Tuning a minibinder against an Algoriphagus HI0074 family subunit

The starting design was a 77-residue helical minibinder, set against the helices of an HI0074 family nucleotidyltransferase substrate-binding subunit from Algoriphagus. Every structure and binding effect described here was predicted by computer, not measured.

Target sequence: MGCEIPCGRCKTIKSHEMSFELAWNMVKDYLEEQGFVDIKSPRSALKKAFEMNILENGHDWMDLLQDRNLTAHTYDEQKASDMEQLIDHKYFPILKALQLSFKQKLDEE

Starting binder: SLMLISQLAALTYAIFERQVMVLENSFREEVREAAKKGDEKKIEELRKEFQERYRRRMEEFIESVRFIIRKLRRALQ

In silico complex, binder last:
Amino acid sequence: MGCEIPCGRCKTIKSHEMSFELAWNMVKDYLEEQGFVDIKSPRSALKKAFEMNILENGHDWMDLLQDRNLTAHTYDEQKASDMEQLIDHKYFPILKALQLSFKQKLDEE
Amino acid sequence: SLMLISQLAALTYAIFERQVMVLENSFREEVREAAKKGDEKKIEELRKEFQERYRRRMEEFIESVRFIIRKLRRALQ
């Protein structure tokens, strides 16, 4: 009921939300393997990862969290279009960088 | 860690899916603009460019999948 806009933009935002869920859980699992406990939220996982120099661009990740909270359940076509642009140009690149970084970490095992 | 490798696999697939979506959207929009002008030569150029960029992304994805499979096999031994 919340998204009556054509599937393209809704699919982009939904795909981005899925990718972020995968990313922060991967970071959480890595931190738990390193001995950290009580990683219970995306914010805590990302902050700890930045403190441990596991993440680059900490400010971009915090912007991502803030924008994710602001655009949950958006119906506004203009705001959805603005968010799609932001995902494509700012947030997808940091997700891709994280994936490559973790691929490197597994290669070093 | 089997869990970490599995999370990386899921993220790798999600990134590939997103990259293809971006390529398709860009191609569709550029073809639409060229079609408004009747520029058939431009449309053919766009088709070839799209096919090449898709092929490169697929090759990168396959390399990542091979890497992940190697890590999974080692983790399961």
């Amino acid at each position: 009921m919340g998204c009556e806009i054509p599937c393209g933009r809704c699919k982009t935002i939904k795909s981005h939300e899925m990718s972020f869920e995968l990313a922060w859980n991967m970071v959480k699992d890595y931190l738990e393997e390193q001995g950290f406990v009580d990683i219970k939220s995306p914010r805590s996982a990302l902050k700890k990862a930045f403190e441990m120099n596991i993440l680059e661009n900490g400010h971009d990740w915090m912007d991502l969290l803030q924008d994710r909270n602001l655009t949950a359940h958006t119906y506004d076509e203009q705001k959805a279009s603005d968010m799609e642009q932001l995902i494509d140009h700012k947030y997808f690149p940091i997700l891709k960088a994280l994936q490559l970084s973790f691929k490197q970490k597994l290669d070093e095992e | 860690s089997l869990m970490l490798i599995s999370q990386l696999a899921a993220l790798t697939y999600a990134i590939f899916e997103r990259q293809v979506m971006v390529l398709e959207n860009s191609f569709r929009e550029e073809v639409r603009e060229a079609a408004k002008k009747g520029d058939e030569k431009k449309i053919e150029e766009l088709r070839k460019e799209f096919q090449e960029r898709y092929r490169r992304r697929m090759e990168e994805f396959i390399e990542s999948v091979r890497f992940i499979i190697r890590k999974l096999r080692r983790a399961l031994q």

The binder's first helix supplied most of the interface. Its Leu4, Leu8, Leu11 and Ile15 lay along a largely nonpolar strip that included target Leu22, Met26, Tyr30, Phe92, Phe102 and Leu106, while binder Ser1, Gln7, Thr12 and Arg18 made polar contacts. From the second helix, Glu63, Phe67 and Lys71 reached the target's C-terminal region. All swaps below were in the binder, and the reference means the best design at the time.

1. Arginine in place of Leu11, with proline in place of Ile15, ranked far worse than the starting reference. No reliable pose emerged. Leu11 had rested against target Leu22, Ala23 and Met26, a poor setting for a charge, and proline tends to break a helix, so either swap could have been responsible.

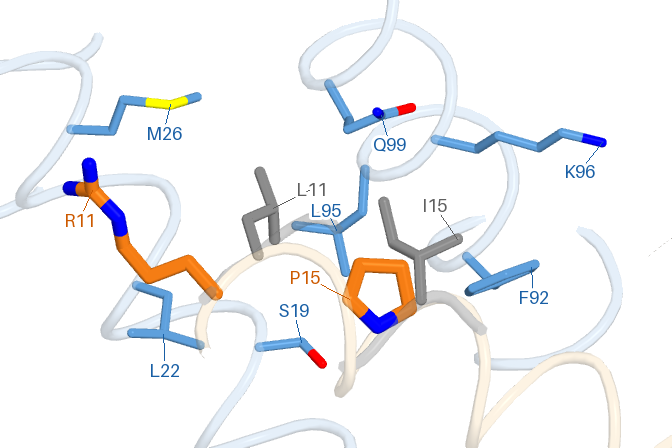
Arg11 and Pro15 overlaid on the reference pose near target Leu22, Met26 and Phe92, with old side chains gray, new ones orange and target residues blue. Throughout, dashed lines are the polar contacts of just the one model drawn; the text counts only contacts that most of the models share.

2. With glycine in place of Ala10 and methionine in place of Leu11, predicted affinity was much lower. Both original residues had touched target Leu22, and the candidate could not be placed with confidence. Glycine may have loosened the helix, or the flexible methionine may have fitted less snugly.

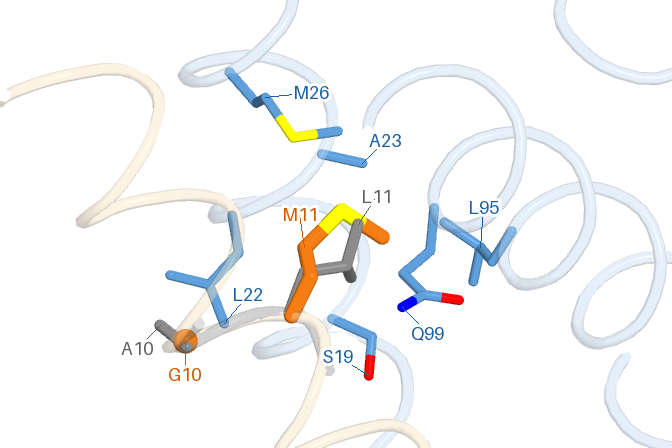
Met11 and Gly10 with target Leu22, Ala23, Met26 and Gln99.

3. Methionine in place of Gln7, glutamate in place of Asn25 and isoleucine in place of Lys71 were predicted to destabilize the complex severely. The binding geometry was left uncertain. Gln7 had hydrogen-bonded to target Asp29, and Lys71 to the backbone of target Leu106, bonds that nonpolar side chains probably could not replace. Binder Asn25 had lacked a consistent partner.

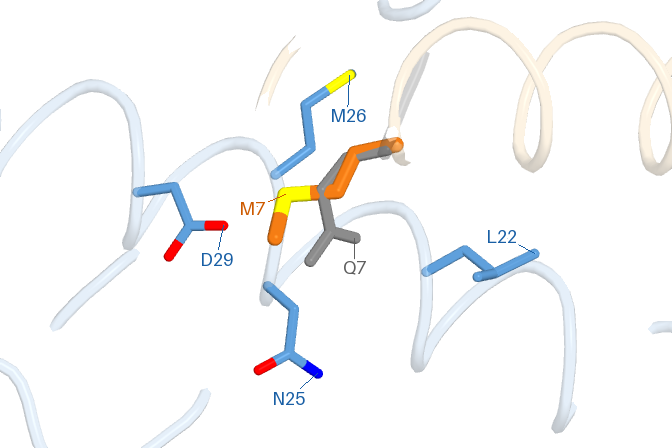
Methionine in place of Gln7, overlaid on the reference pose near target Met26 and Asp29.

4. A candidate with arginine in place of Leu8 and valine in place of Ile15 was expected to be a far weaker binder. It found no convincing position on the target. Leu8 had nestled among target Met26, Phe102 and Leu106, where a long, charged side chain was probably hard to accommodate, though the smaller valine may also have contributed.

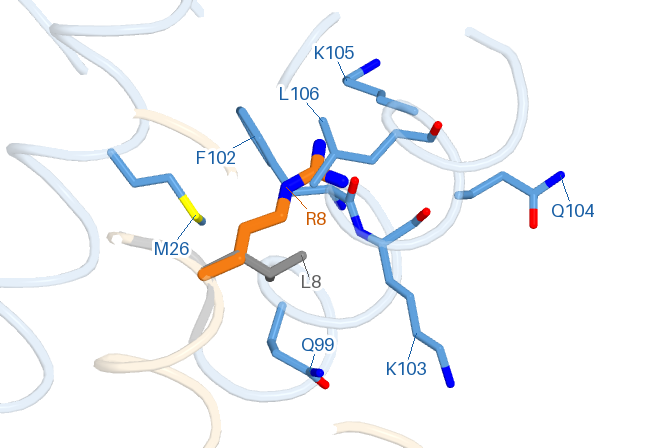
Arginine in place of Leu8, overlaid on the reference pose among target Met26, Phe102 and Leu106.

5. Leucine in place of Met3 plus lysine in place of Leu11 ranked far worse. There was no dependable structure to inspect. Since Met3 had only grazed target Asp29, the likelier cause was the charge at position 11, facing target Leu22, Ala23 and Met26.

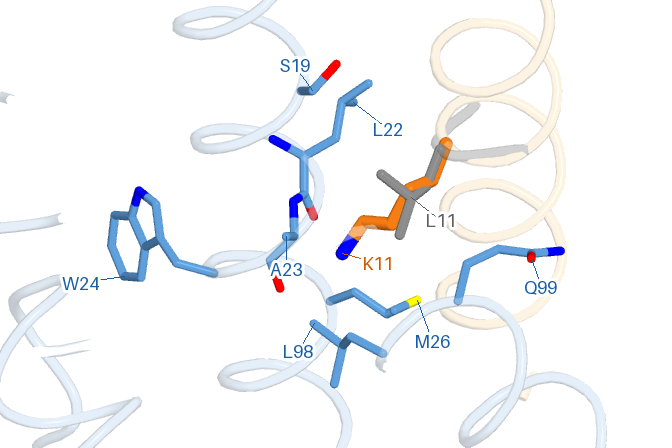
Lysine in place of Leu11, overlaid on the reference pose beside target Leu22, Ala23 and Met26.

6. Threonine in place of Ile5 and alanine in place of Glu63 lowered predicted affinity. Thr5 still touched target Leu106, as binder Lys71 now did more closely, but the salt bridge from position 63 to target Lys103 disappeared. That loss, or threonine's smaller nonpolar surface, could explain the decline.

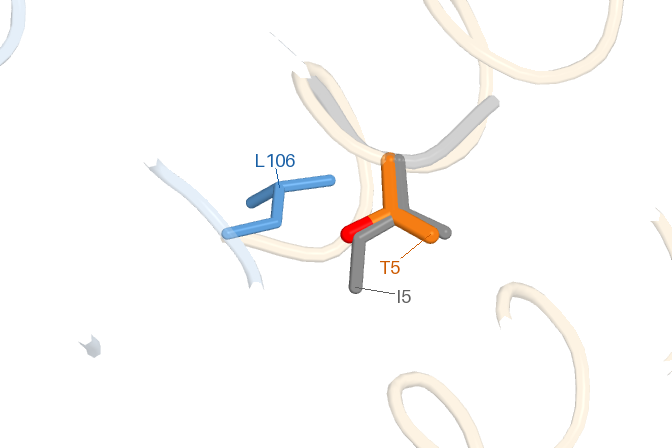
Threonine in place of Ile5 beside target Leu106.

7. Arginine in place of Gln19, together with glutamine in place of Lys71, was predicted to destabilize the complex greatly. Gln19 had leaned on target Phe92, and Lys71 had bonded to the backbone of target Leu106. Without a trustworthy pose, the contacts could not show which change mattered.

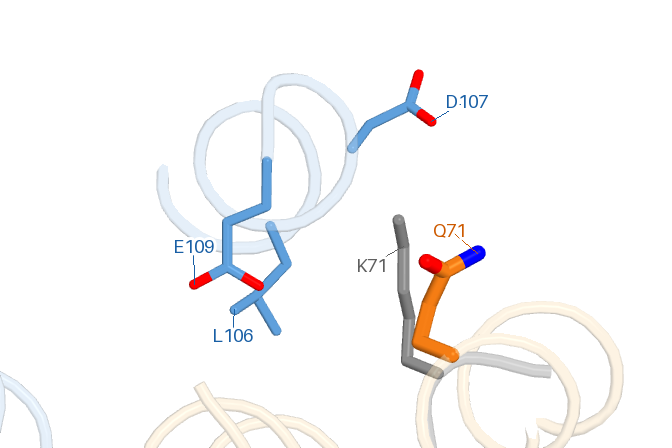
Glutamine in place of Lys71, overlaid on the reference pose near target Leu106, Asp107 and Glu109.

8. With valine in place of Leu8 and histidine in place of Phe67, the candidate ranked worse. The shorter Val8 kept target Phe102, Lys103 and Leu106 but no longer reached Met26 or Gln99. His67 traded the phenylalanine's packing for a hydrogen bond to target Asp107, and binder Glu63 lost its salt bridge. These losses apparently outweighed a new contact between binder Ile15 and target Leu95.

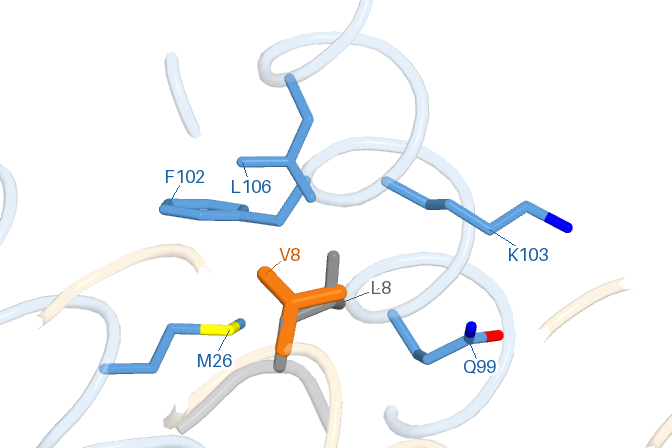
Valine in place of Leu8 with target Met26, Gln99, Phe102 and Leu106.

9. Arginine in place of Ser1, lysine in place of Leu4 and histidine in place of Thr12 gave much lower predicted affinity. The candidate's placement was unresolved. A charge where Leu4 had met target Tyr30, Phe102 and Leu106 was a plausible cause, but the other swaps also put hydrogen bonds to target Glu33 and Gln99 at risk.

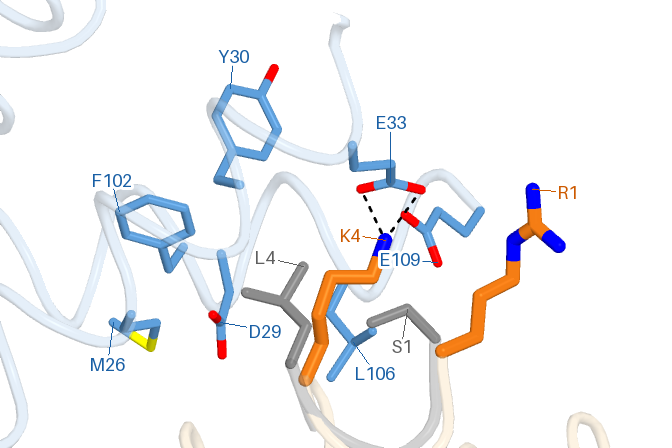
Lys4 and Arg1 with target Tyr30, Glu33, Phe102 and Leu106.

10. Lysine in place of Arg18 and leucine in place of Glu63 left predicted affinity about the same. Lys18 preserved the salt bridge to target Asp88 and the contact with Phe92, while Leu63 had no lasting partner. The lost bridge to target Lys103 therefore looked dispensable. The starting design remained the reference.

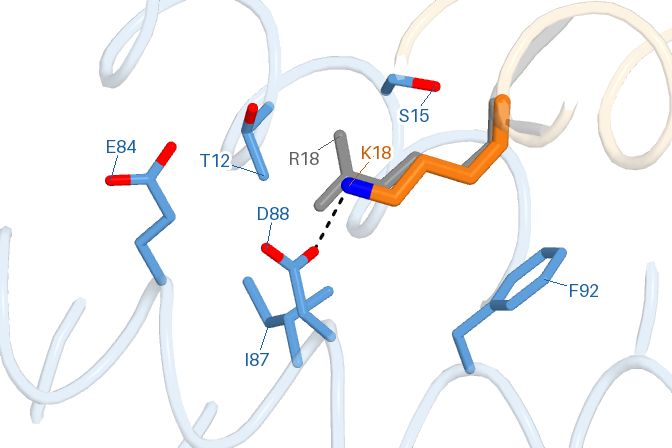
Lysine in place of Arg18 near target Asp88 and Phe92.

11. Asparagine in place of Gln7 and histidine in place of Leu8 ranked better, and this candidate became the reference. Asn7 held the same partners, target Met26 and Asp29. His8 retained most of the leucine's packing and added hydrogen bonds to target Gln99 and to the backbone at Gln99 and Lys103. A ring able to both fill the site and bond to its rim may explain the gain, although neither swap was tested alone.

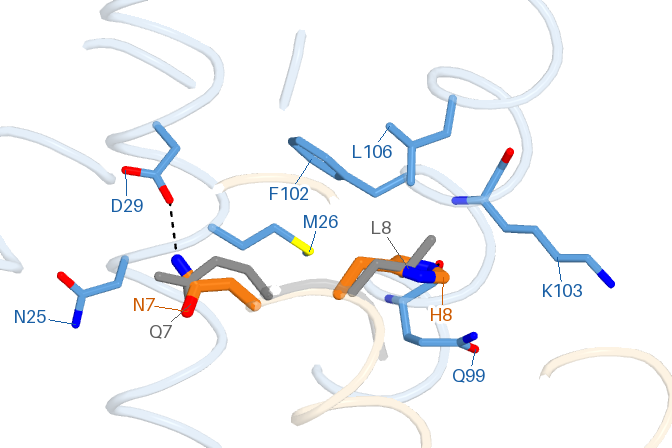
His8 and Asn7 with target Met26, Asp29, Gln99 and Lys103.

12. Leucine in place of Arg18 and threonine in place of Met21 were predicted to stabilize the complex, and both were kept. Leu18 gave up the bridge to target Asp88 but settled against Ser15, His16, Ile87 and Phe92, with a backbone hydrogen bond to Ser15. Thr21 touched target Thr12 as well as Lys11, and binder Ala14 engaged target Ser19. Closer packing here seemed to outweigh some contacts lost by binder Ser1 and Leu4.

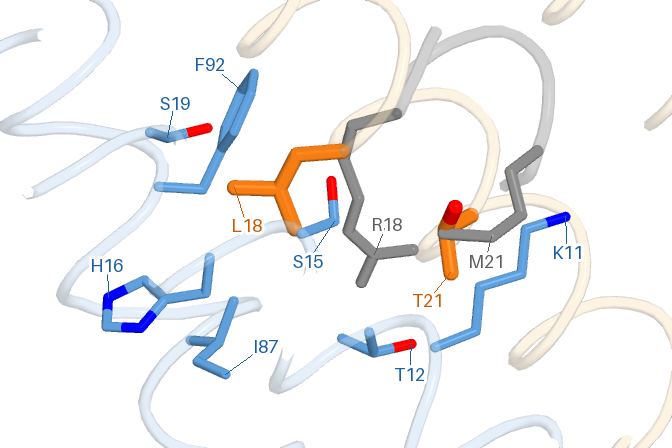
Leu18 and Thr21 with target Lys11, Thr12, Ser15, His16, Ile87 and Phe92.

13. Aspartate in place of Asn25 raised predicted affinity and gave the next reference. By this stage binder Asn25 had been hydrogen-bonding to target Thr12 and Glu84. Asp25 kept the Thr12 bond and touched target Gly8, and binder Leu18 also reached target Thr12. However, the new carboxylate sat near the like charge of Glu84, so the contacts did not clearly explain the gain.

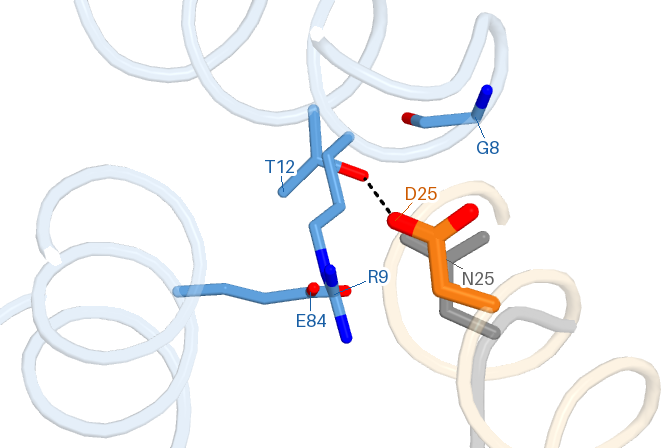
Aspartate in place of Asn25 near target Gly8, Thr12 and Glu84.

14. Glutamine in place of Leu18, lysine in place of Glu29 and glycine in place of Lys71 ranked far worse and were dropped. Gln18 hydrogen-bonded to target Ser19 but lost Thr12, His16 and Ile87, while binder Ala14 and Thr21 lost hydrogen bonds. Gly71 let go of target Leu106. Glu29 had scarcely reached target Arg9, so the damage more likely came from positions 18 and 71.

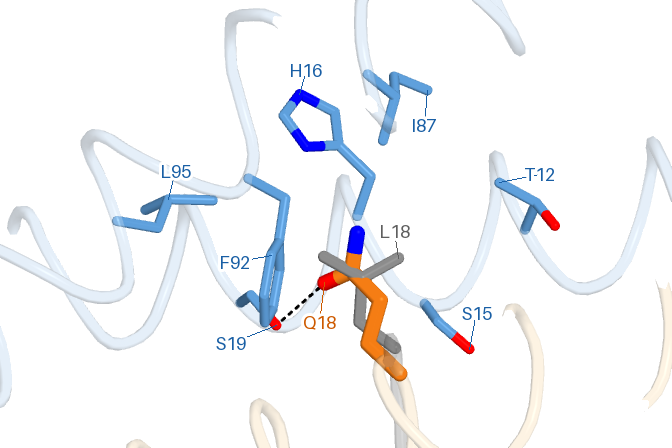
Glutamine in place of Leu18 with target Ser15, His16, Ser19, Ile87 and Phe92.

15. With phenylalanine in place of Leu11, leucine in place of Ile15 and leucine in place of Val22, the candidate was expected to be a stronger binder and took over as the reference. Phe11 left target Ser19, kept its other partners and extended to Leu95 and Leu98. Leu15 stayed on target Phe92, Leu95 and Gln99 but lost Lys96. Binder Leu22 reached target Thr12, Ile87 and Phe92, where valine had met only Asp88. Fuller nonpolar packing probably helped, though no single swap could be credited.

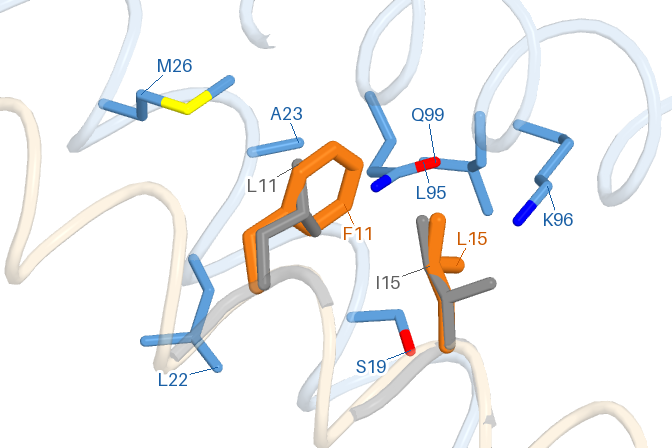
Phe11 and Leu15 with target Leu22, Met26, Leu95 and Gln99.

16. Asparagine in place of Gln19 ranked about level with the reference and was not adopted. The shorter amide still lay against target Phe92, suggesting that either length sufficed. A new backbone hydrogen bond from binder Thr21 to target Thr12 and a salt bridge from binder Glu60 to target Lys96 brought no evident benefit.

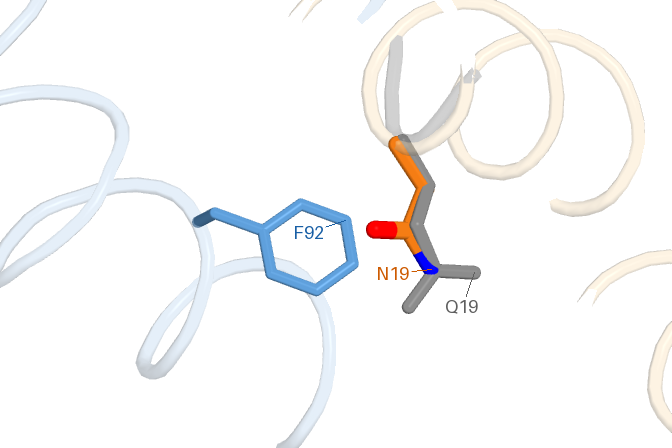
Asparagine in place of Gln19 beside target Phe92.

The best design overall was candidate 15, which ranked far better than the start and had a confidently predicted interface. It carried Asn7, His8, Phe11, Leu15, Leu18, Thr21, Leu22 and Asp25.

Final binder: SLMLISNHAAFTYALFELQVTLLEDSFREEVREAAKKGDEKKIEELRKEFQERYRRRMEEFIESVRFIIRKLRRALQ

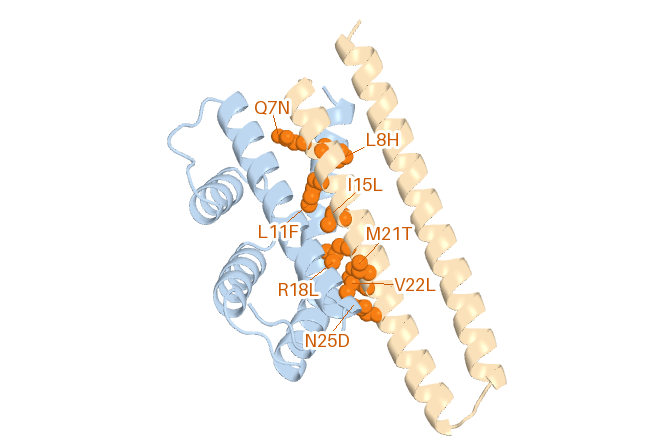
The whole final complex, with the target pale blue, the binder pale orange and side chains that differ from the start as orange spheres.

Against this target, the predictions favored a long first helix with nonpolar side chains at binder positions 4, 11, 15, 18 and 22. In the best combination, an aromatic ring at 11 spanned target Met26 to Leu98, and leucines at 15, 18 and 22 gathered around target Phe92. Position 8 suited a histidine that could both pack and hydrogen-bond. Short polar residues served at binder positions 7, 12, 21 and 25, with aspartate at 25 the only gain traced to a single swap. On the second helix, Phe67 and Lys71 stayed against target Leu106, whereas the salt bridge from position 63, like that from 18, appeared optional.

The predictions disfavored candidates with positive charges at binder positions 4, 8 or 11, proline or glycine within the first helix, or reduced packing at 8, 18 or 67. Every candidate that replaced Lys71 also ranked far worse. All of those swaps came with others, so they are best treated as cautions rather than isolated effects.